# Side-chain substitutions in a minibinder against a HigA family antidote protein

The target was the addiction module antidote protein, HigA family, from Actinomycetes.

Target sequence: MLDHPARADTRLGRQYRLAQATGLPQTRISEIARGKRAITIDTALRFSKALGVDDRFWINVQTDYDLEVERDLHADELAKVTELVAS

Starting minibinder sequence: ELTFKKIIKKAAKSKDPKIAALGSVLEDLVEQVDDARKAKIYLRVLKRNSGDIYEEFVEVANNEEDDDEEEEEEEEEEEEEE

All complexes described here were modelled, and the binding outcomes drawn from them are predictions rather than measurements.

## Helices 2 and 3 across the target surface

Variant K18M/L29T behaved in the predictions as a severely compromised binder relative to the starting design. In binder helix 2, L29 had rested against target A33 and W58, while K18 had only grazed target L51. The variant could not be placed reliably. A small, polar threonine may have covered the nonpolar patch poorly, although its effect was not separated from that of K18M.

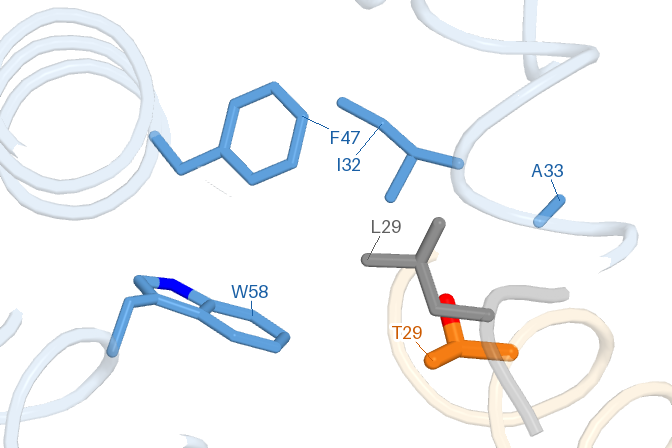
L29T near target I32, A33, F47 and W58, with the variant laid onto the earlier pose, the old side chain gray, the new one orange and target residues blue. These views use one predicted model apiece and draw its polar contacts as dashes; the text follows the consensus of the predictions, so the two can differ.

With L29V/D34F in place, the binder was predicted to underperform the starting design. Valine shortened the side chain facing target A33 and W58, and phenylalanine replaced a loop aspartate that had hydrogen-bonded to target Y65. No dependable pose emerged, and either substitution could have been responsible.

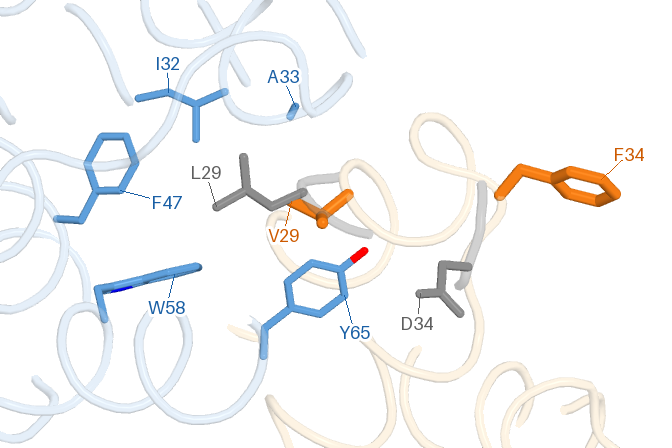
L29V/D34F with target I32, A33, F47, W58 and Y65.

Introducing D28Q gave looser predicted binding. D28, on binder helix 2, had formed a salt bridge with target R14, which neutral glutamine cannot reproduce. The variant's placement was uncertain, but the result suggested that a negative charge mattered here.

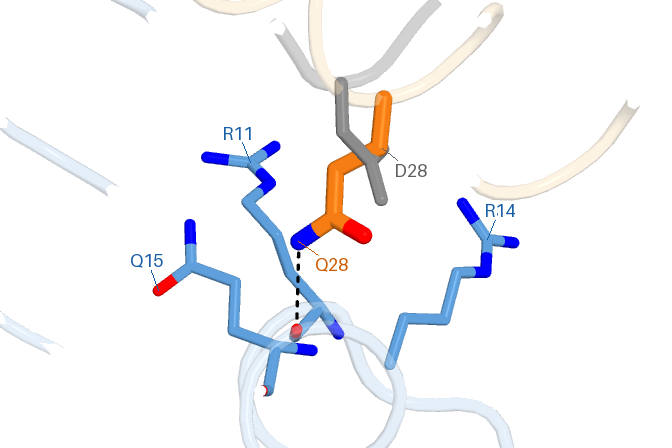
D28Q with target R11, R14 and Q15.

Given V45R, the binder was expected to bind the target far worse. V45, on binder helix 3, had nestled among target F57, N60, V61 and D64. Although arginine could in principle pair with that aspartate, the model found no convincing arrangement. The site was probably too confined for a long, charged side chain.

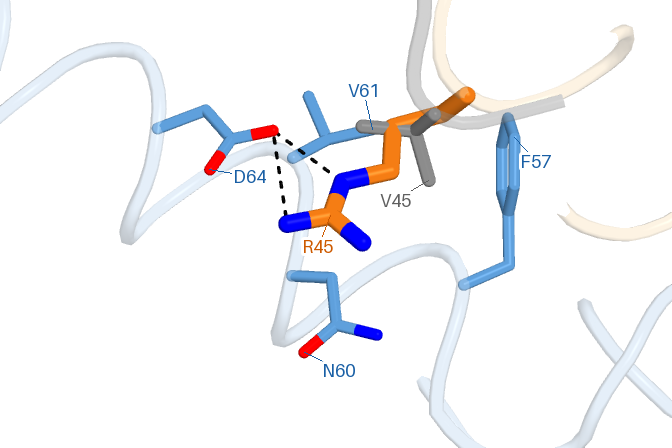
V45R with target F57, N60, V61 and D64.

Predicted binding after V25T/V45T was essentially unchanged, so the starting design was kept. Threonine resembles valine in shape but exchanges a methyl group for a hydroxyl. On binder helix 2, T25 retained target L51 and W58 but lost L18, while T45 retained target F57, N60 and V61 but lost D64. The backbone of binder D28 also gained a hydrogen bond to target R11. Preserving shape apparently preserved most of the packing.

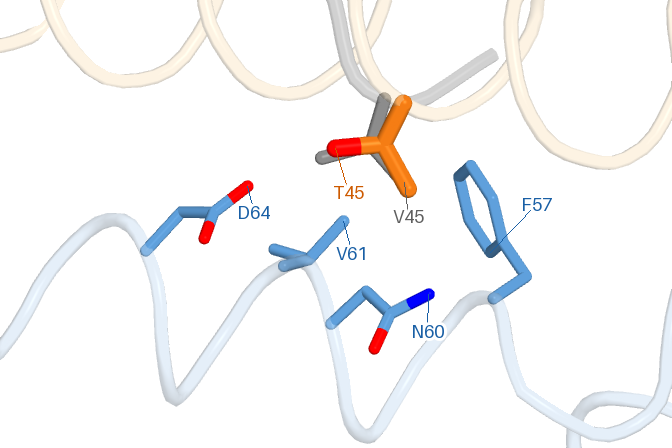
V45T with target F57, N60, V61 and D64.

## The target's arginines and the surface around W58

Variant Q32E behaved as an improved binder in the model and became the best design so far. Near the end of binder helix 2, Q32 had made only glancing contact with target R11, whereas E32 lay against target R34. Binder R44 also gained a salt bridge with target D64. A carboxylate plausibly suited these arginine-rich surroundings, although E32 itself formed no salt bridge in this complex.

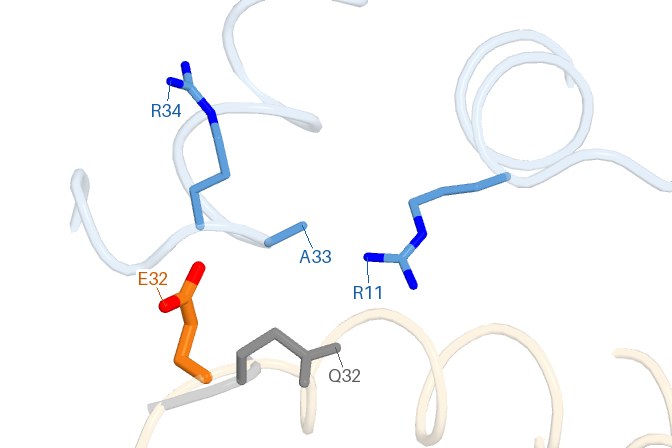
Q32E with target R11, A33 and R34.

With Y42Q added, the modelled binder appeared to underperform the Q32E design. The tyrosine on binder helix 3 had packed against target V61, but glutamine merely brushed target Y65, and the pose shifted. New contacts formed, including binder L46 against target V61, while binder V25 lost target L18, L26 lost target F57, and D34 lost its hydrogen bond to target Y65. The aromatic ring may therefore have helped to seat both helices.

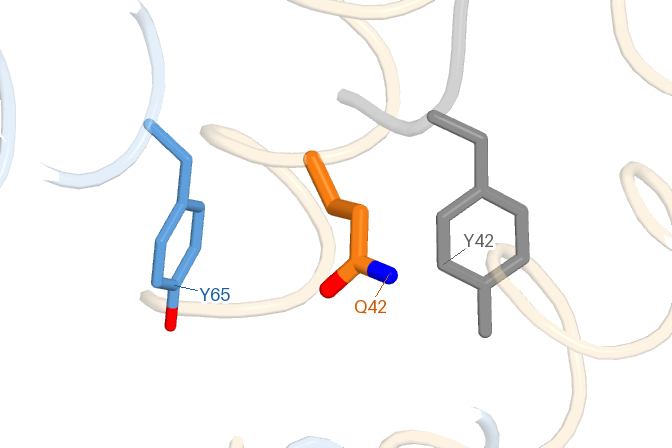
Y42Q near target Y65, with the old binder laid onto the new pose.

Introducing V25T alone into the Q32E design gave tighter predicted binding, and the substitution was carried forward. As before, T25 kept target L51 and W58 and gave up L18, so the contacts did not explain the gain. V45T may have cancelled a benefit in the earlier pair, though that variant also lacked Q32E.

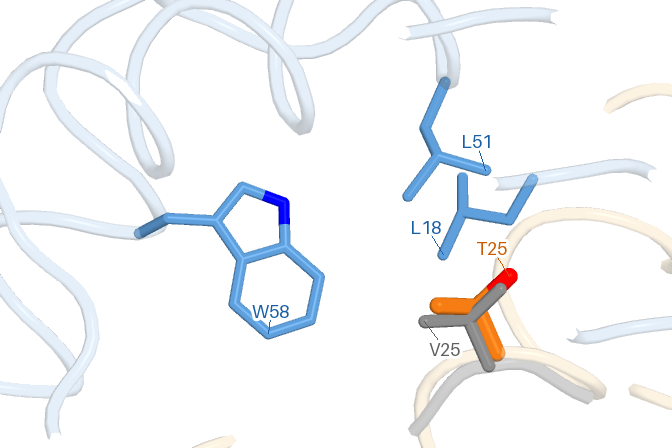
V25T with target L18, L51 and W58.

Given L29F/E31V, the binder was predicted to bind the target better still, and both helix 2 substitutions were retained. L29 had contacted target I32, A33 and W58, and F29 extended this packing to target L18 and F47. V31 had no persistent partner, giving up the salt bridge between E31 and target R11. Elsewhere, binder Y42 gained target F57 and W58, while L26 lost target F57 and D34 lost target Y65. Fuller occupation of the hydrophobic pocket was a plausible explanation, consistent with the poorer variants bearing smaller residues at position 29, but none of these substitutions was tested alone.

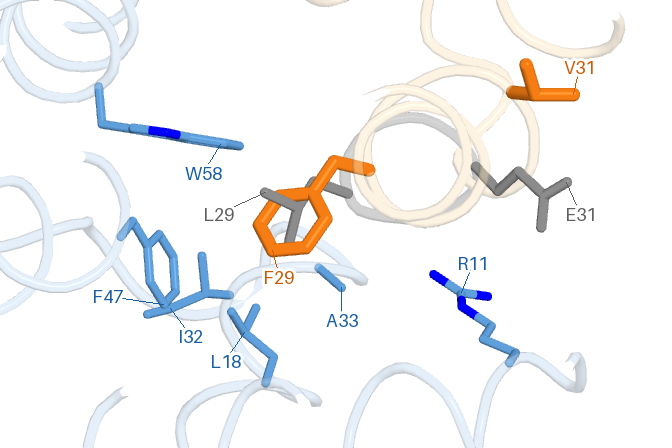
L29F/E31V with target R11, L18, I32, A33, F47 and W58.

## The charged flanks of the interface

Predicted binding after Y42F/R48L was reduced relative to the best design so far. Lacking the hydroxyl, binder F42 still met target W58 and V61 but no longer F57. Further along helix 3, leucine abolished the salt bridge from R48 to target D64 and found no lasting contact. Binder L26 regained target F57, but T25 lost target W58, and both E32 packing and the D28 backbone hydrogen bond to target R11 disappeared. The missing hydroxyl, the missing charge or both could have contributed.

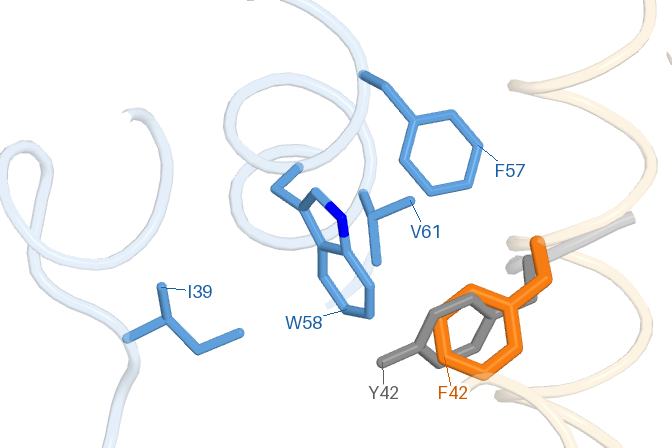
Y42F with target I39, F57, W58 and V61.

Variant S24P/E27S behaved as a greatly weakened binder in the predictions. Locally, little changed: P24 lay against target R14 as serine had, and S27 lost only a marginal contact with that arginine. Proline lacks a backbone amide hydrogen, however, and may have distorted binder helix 2, while E27S removed a negative charge near a basic surface. Binder T25 again lost target W58, and D28 and E32 lost interactions with target R11. Gains between binder L26 and target F57, and binder N49 and target D54, apparently did not compensate.

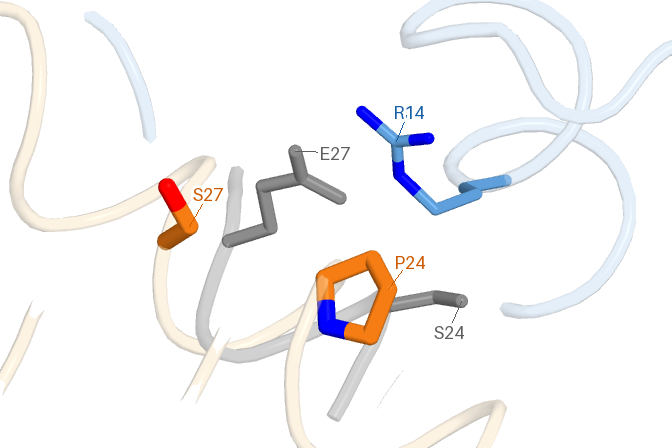
S24P/E27S with target R14.

With D28E/R37K in place, the binder was predicted to fall far short of the best design so far, although both charges were conserved. The longer E28 kept the salt bridge with target R14 and hydrogen-bonded to target Q15, but lost the backbone hydrogen bond to target R11. On binder helix 3, R37 had lain against target Y65 and bridged to target E68 and D72, whereas K37 held none of them. The pose shifted, separating binder K38 from target Y65 and I41 from target V61 and D64. Side-chain length and the broad guanidinium group may thus have mattered alongside charge.

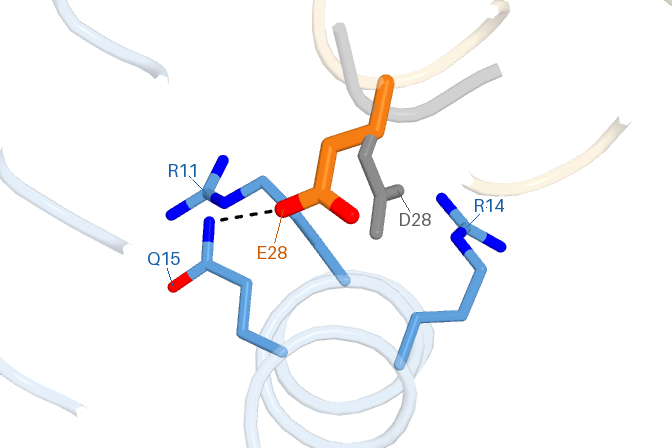
D28E with target R11, R14 and Q15.

## The periphery, loops and helix ends

Introducing E1S/N62E gave tighter computed binding, and this variant became the best design so far. Neither position, at the binder's N-terminus and in helix 4 respectively, engaged the target consistently before or after substitution. The contacts offered no explanation.

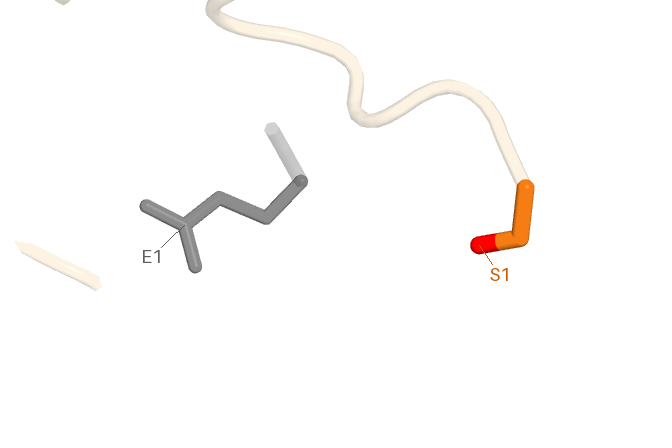
E1S with the old binder laid onto the new pose and no target residue close enough to draw.

Given V33S/S50D, the binder was expected to bind the target better, and both substitutions were carried forward. At the end of binder helix 2, V33 had only skimmed target A33 and R34, whereas S33 formed a backbone-to-backbone hydrogen bond with target A33. In the loop after helix 3, D50 turned slight contact with target V53 and D54 into packing and hydrogen-bonded to the latter's backbone. Binder E32 gained target Q15 and A33, and L26 regained target F57. In exchange, binder T25 lost target W58, Y42 lost target F57, and R37 lost its salt bridge to target E68. The new hydrogen bonds may have secured the edges of the interface, though their separate contributions were unknown.

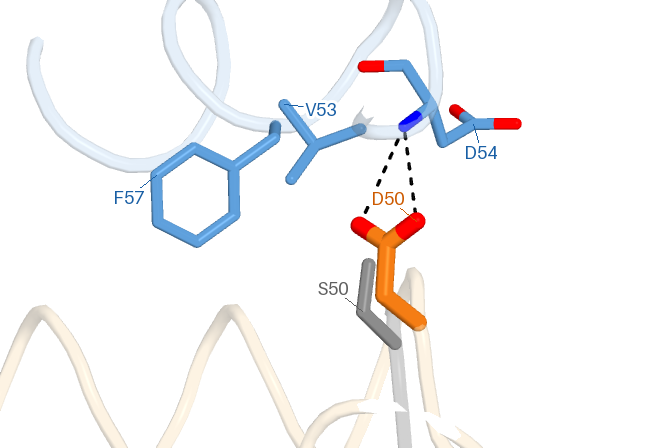
S50D with target V53, D54 and F57.

Binding after K38M/N49Y was predicted to be about the same, and these helix 3 substitutions were not adopted. M38 lay against target Y65 as lysine had, suggesting that the aliphatic part of the side chain made this contact. Y49 preserved the asparagine's hydrogen bond to target N60 and added packing against target D54, R56 and N60, while binder R37 lost target Y65. The broader contact brought no evident net benefit.

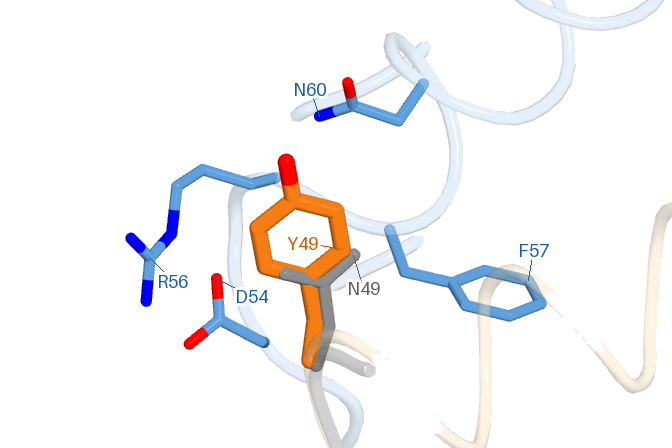
N49Y with target D54, R56, F57 and N60.

Variant S33L/R44K behaved in the model as a heavily compromised binder. L33 lost the backbone hydrogen bond to target A33 and only grazed target G35 and Y65. On binder helix 3, R44 had formed salt bridges with target D64 and E68, but K44 had no stable partner. Binder Y42 also lost target W58, although R37 recovered its bridge to target E68. As at position 37, lysine did not reproduce the contacts of arginine, but the accompanying substitution again prevented a firm attribution.

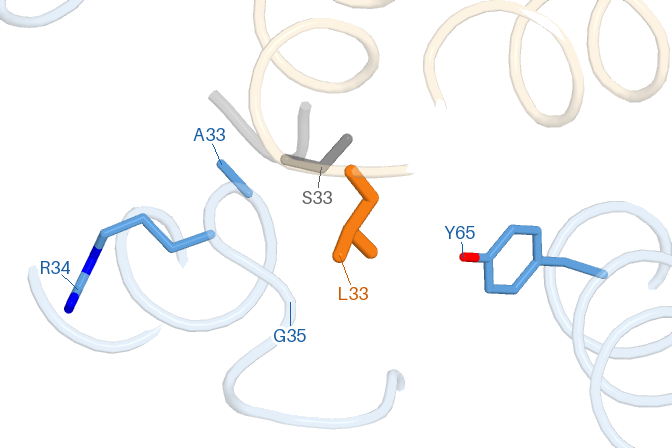
S33L with target A33, R34, G35 and Y65.

With N49L in place, the binder was predicted roughly to match the best design so far, which was retained. Leucine exchanged the hydrogen bond to target N60 for packing against target D54, R56, F57 and N60. Binder T25 regained target W58 and Y42 regained target F57, while L26 lost target F57 and E32 lost target Q15 and A33. These changes may have balanced out, and together with the tyrosine variant they suggested that position 49 was permissive.

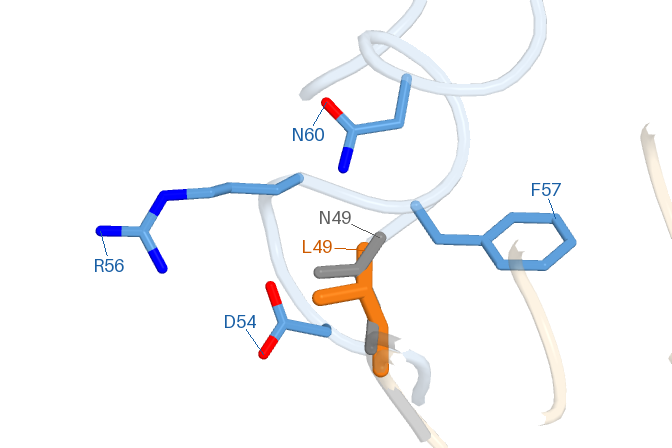
N49L with target D54, R56, F57 and N60.

## The interface as a whole

The best design overall carried E1S/V25T/L29F/E31V/Q32E/V33S/S50D/N62E and was predicted to bind far better than the starting design, with a confidently modelled interface.

Final sequence: SLTFKKIIKKAAKSKDPKIAALGSTLEDFVVESDDARKAKIYLRVLKRNDGDIYEEFVEVAENEEDDDEEEEEEEEEEEEEE

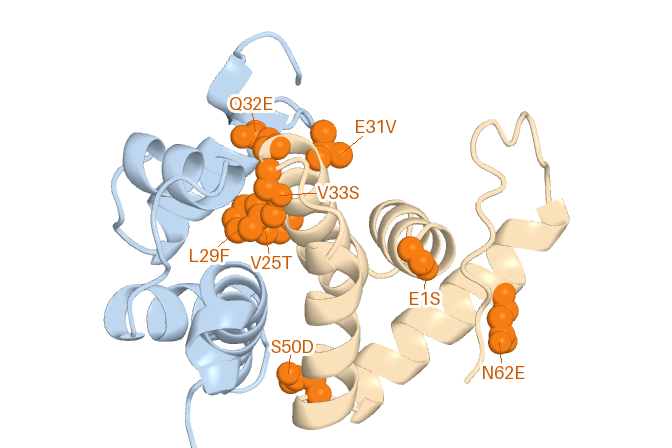
The whole final complex, with the target pale blue, the binder pale orange and side chains that differ from the start shown as orange spheres.

The predictions favored a binder with a well-filled hydrophobic center. Binder F29 covered target I32, A33, F47 and W58, while binder L22, L26, I41, Y42, V45 and L46 covered the adjoining surface formed by target L51, V53, F57, W58 and V61. The preferred combination had a large aromatic residue at binder position 29, tyrosine at 42, and compact, branched side chains at 25 (threonine) and 45 (valine).

Around this center, the predictions favored complementary charges: acidic binder residues at 28 and 32 facing target R11, R14 and R34, and arginines at 37, 44 and 48 facing target D64, E68 and D72. Binder S33 and D50 added hydrogen bonds to the target backbone at the edges, whereas extra packing at position 49 brought no clear return.

Single substitutions argued against neutralizing binder D28, replacing the Y42 ring with glutamine, or placing a long, charged residue at 45. Paired substitutions argued, less directly, against smaller residues at 29, proline within helix 2, leucine at 33 or 48, and treating glutamate and aspartate, or lysine and arginine, as interchangeable at the salt bridges.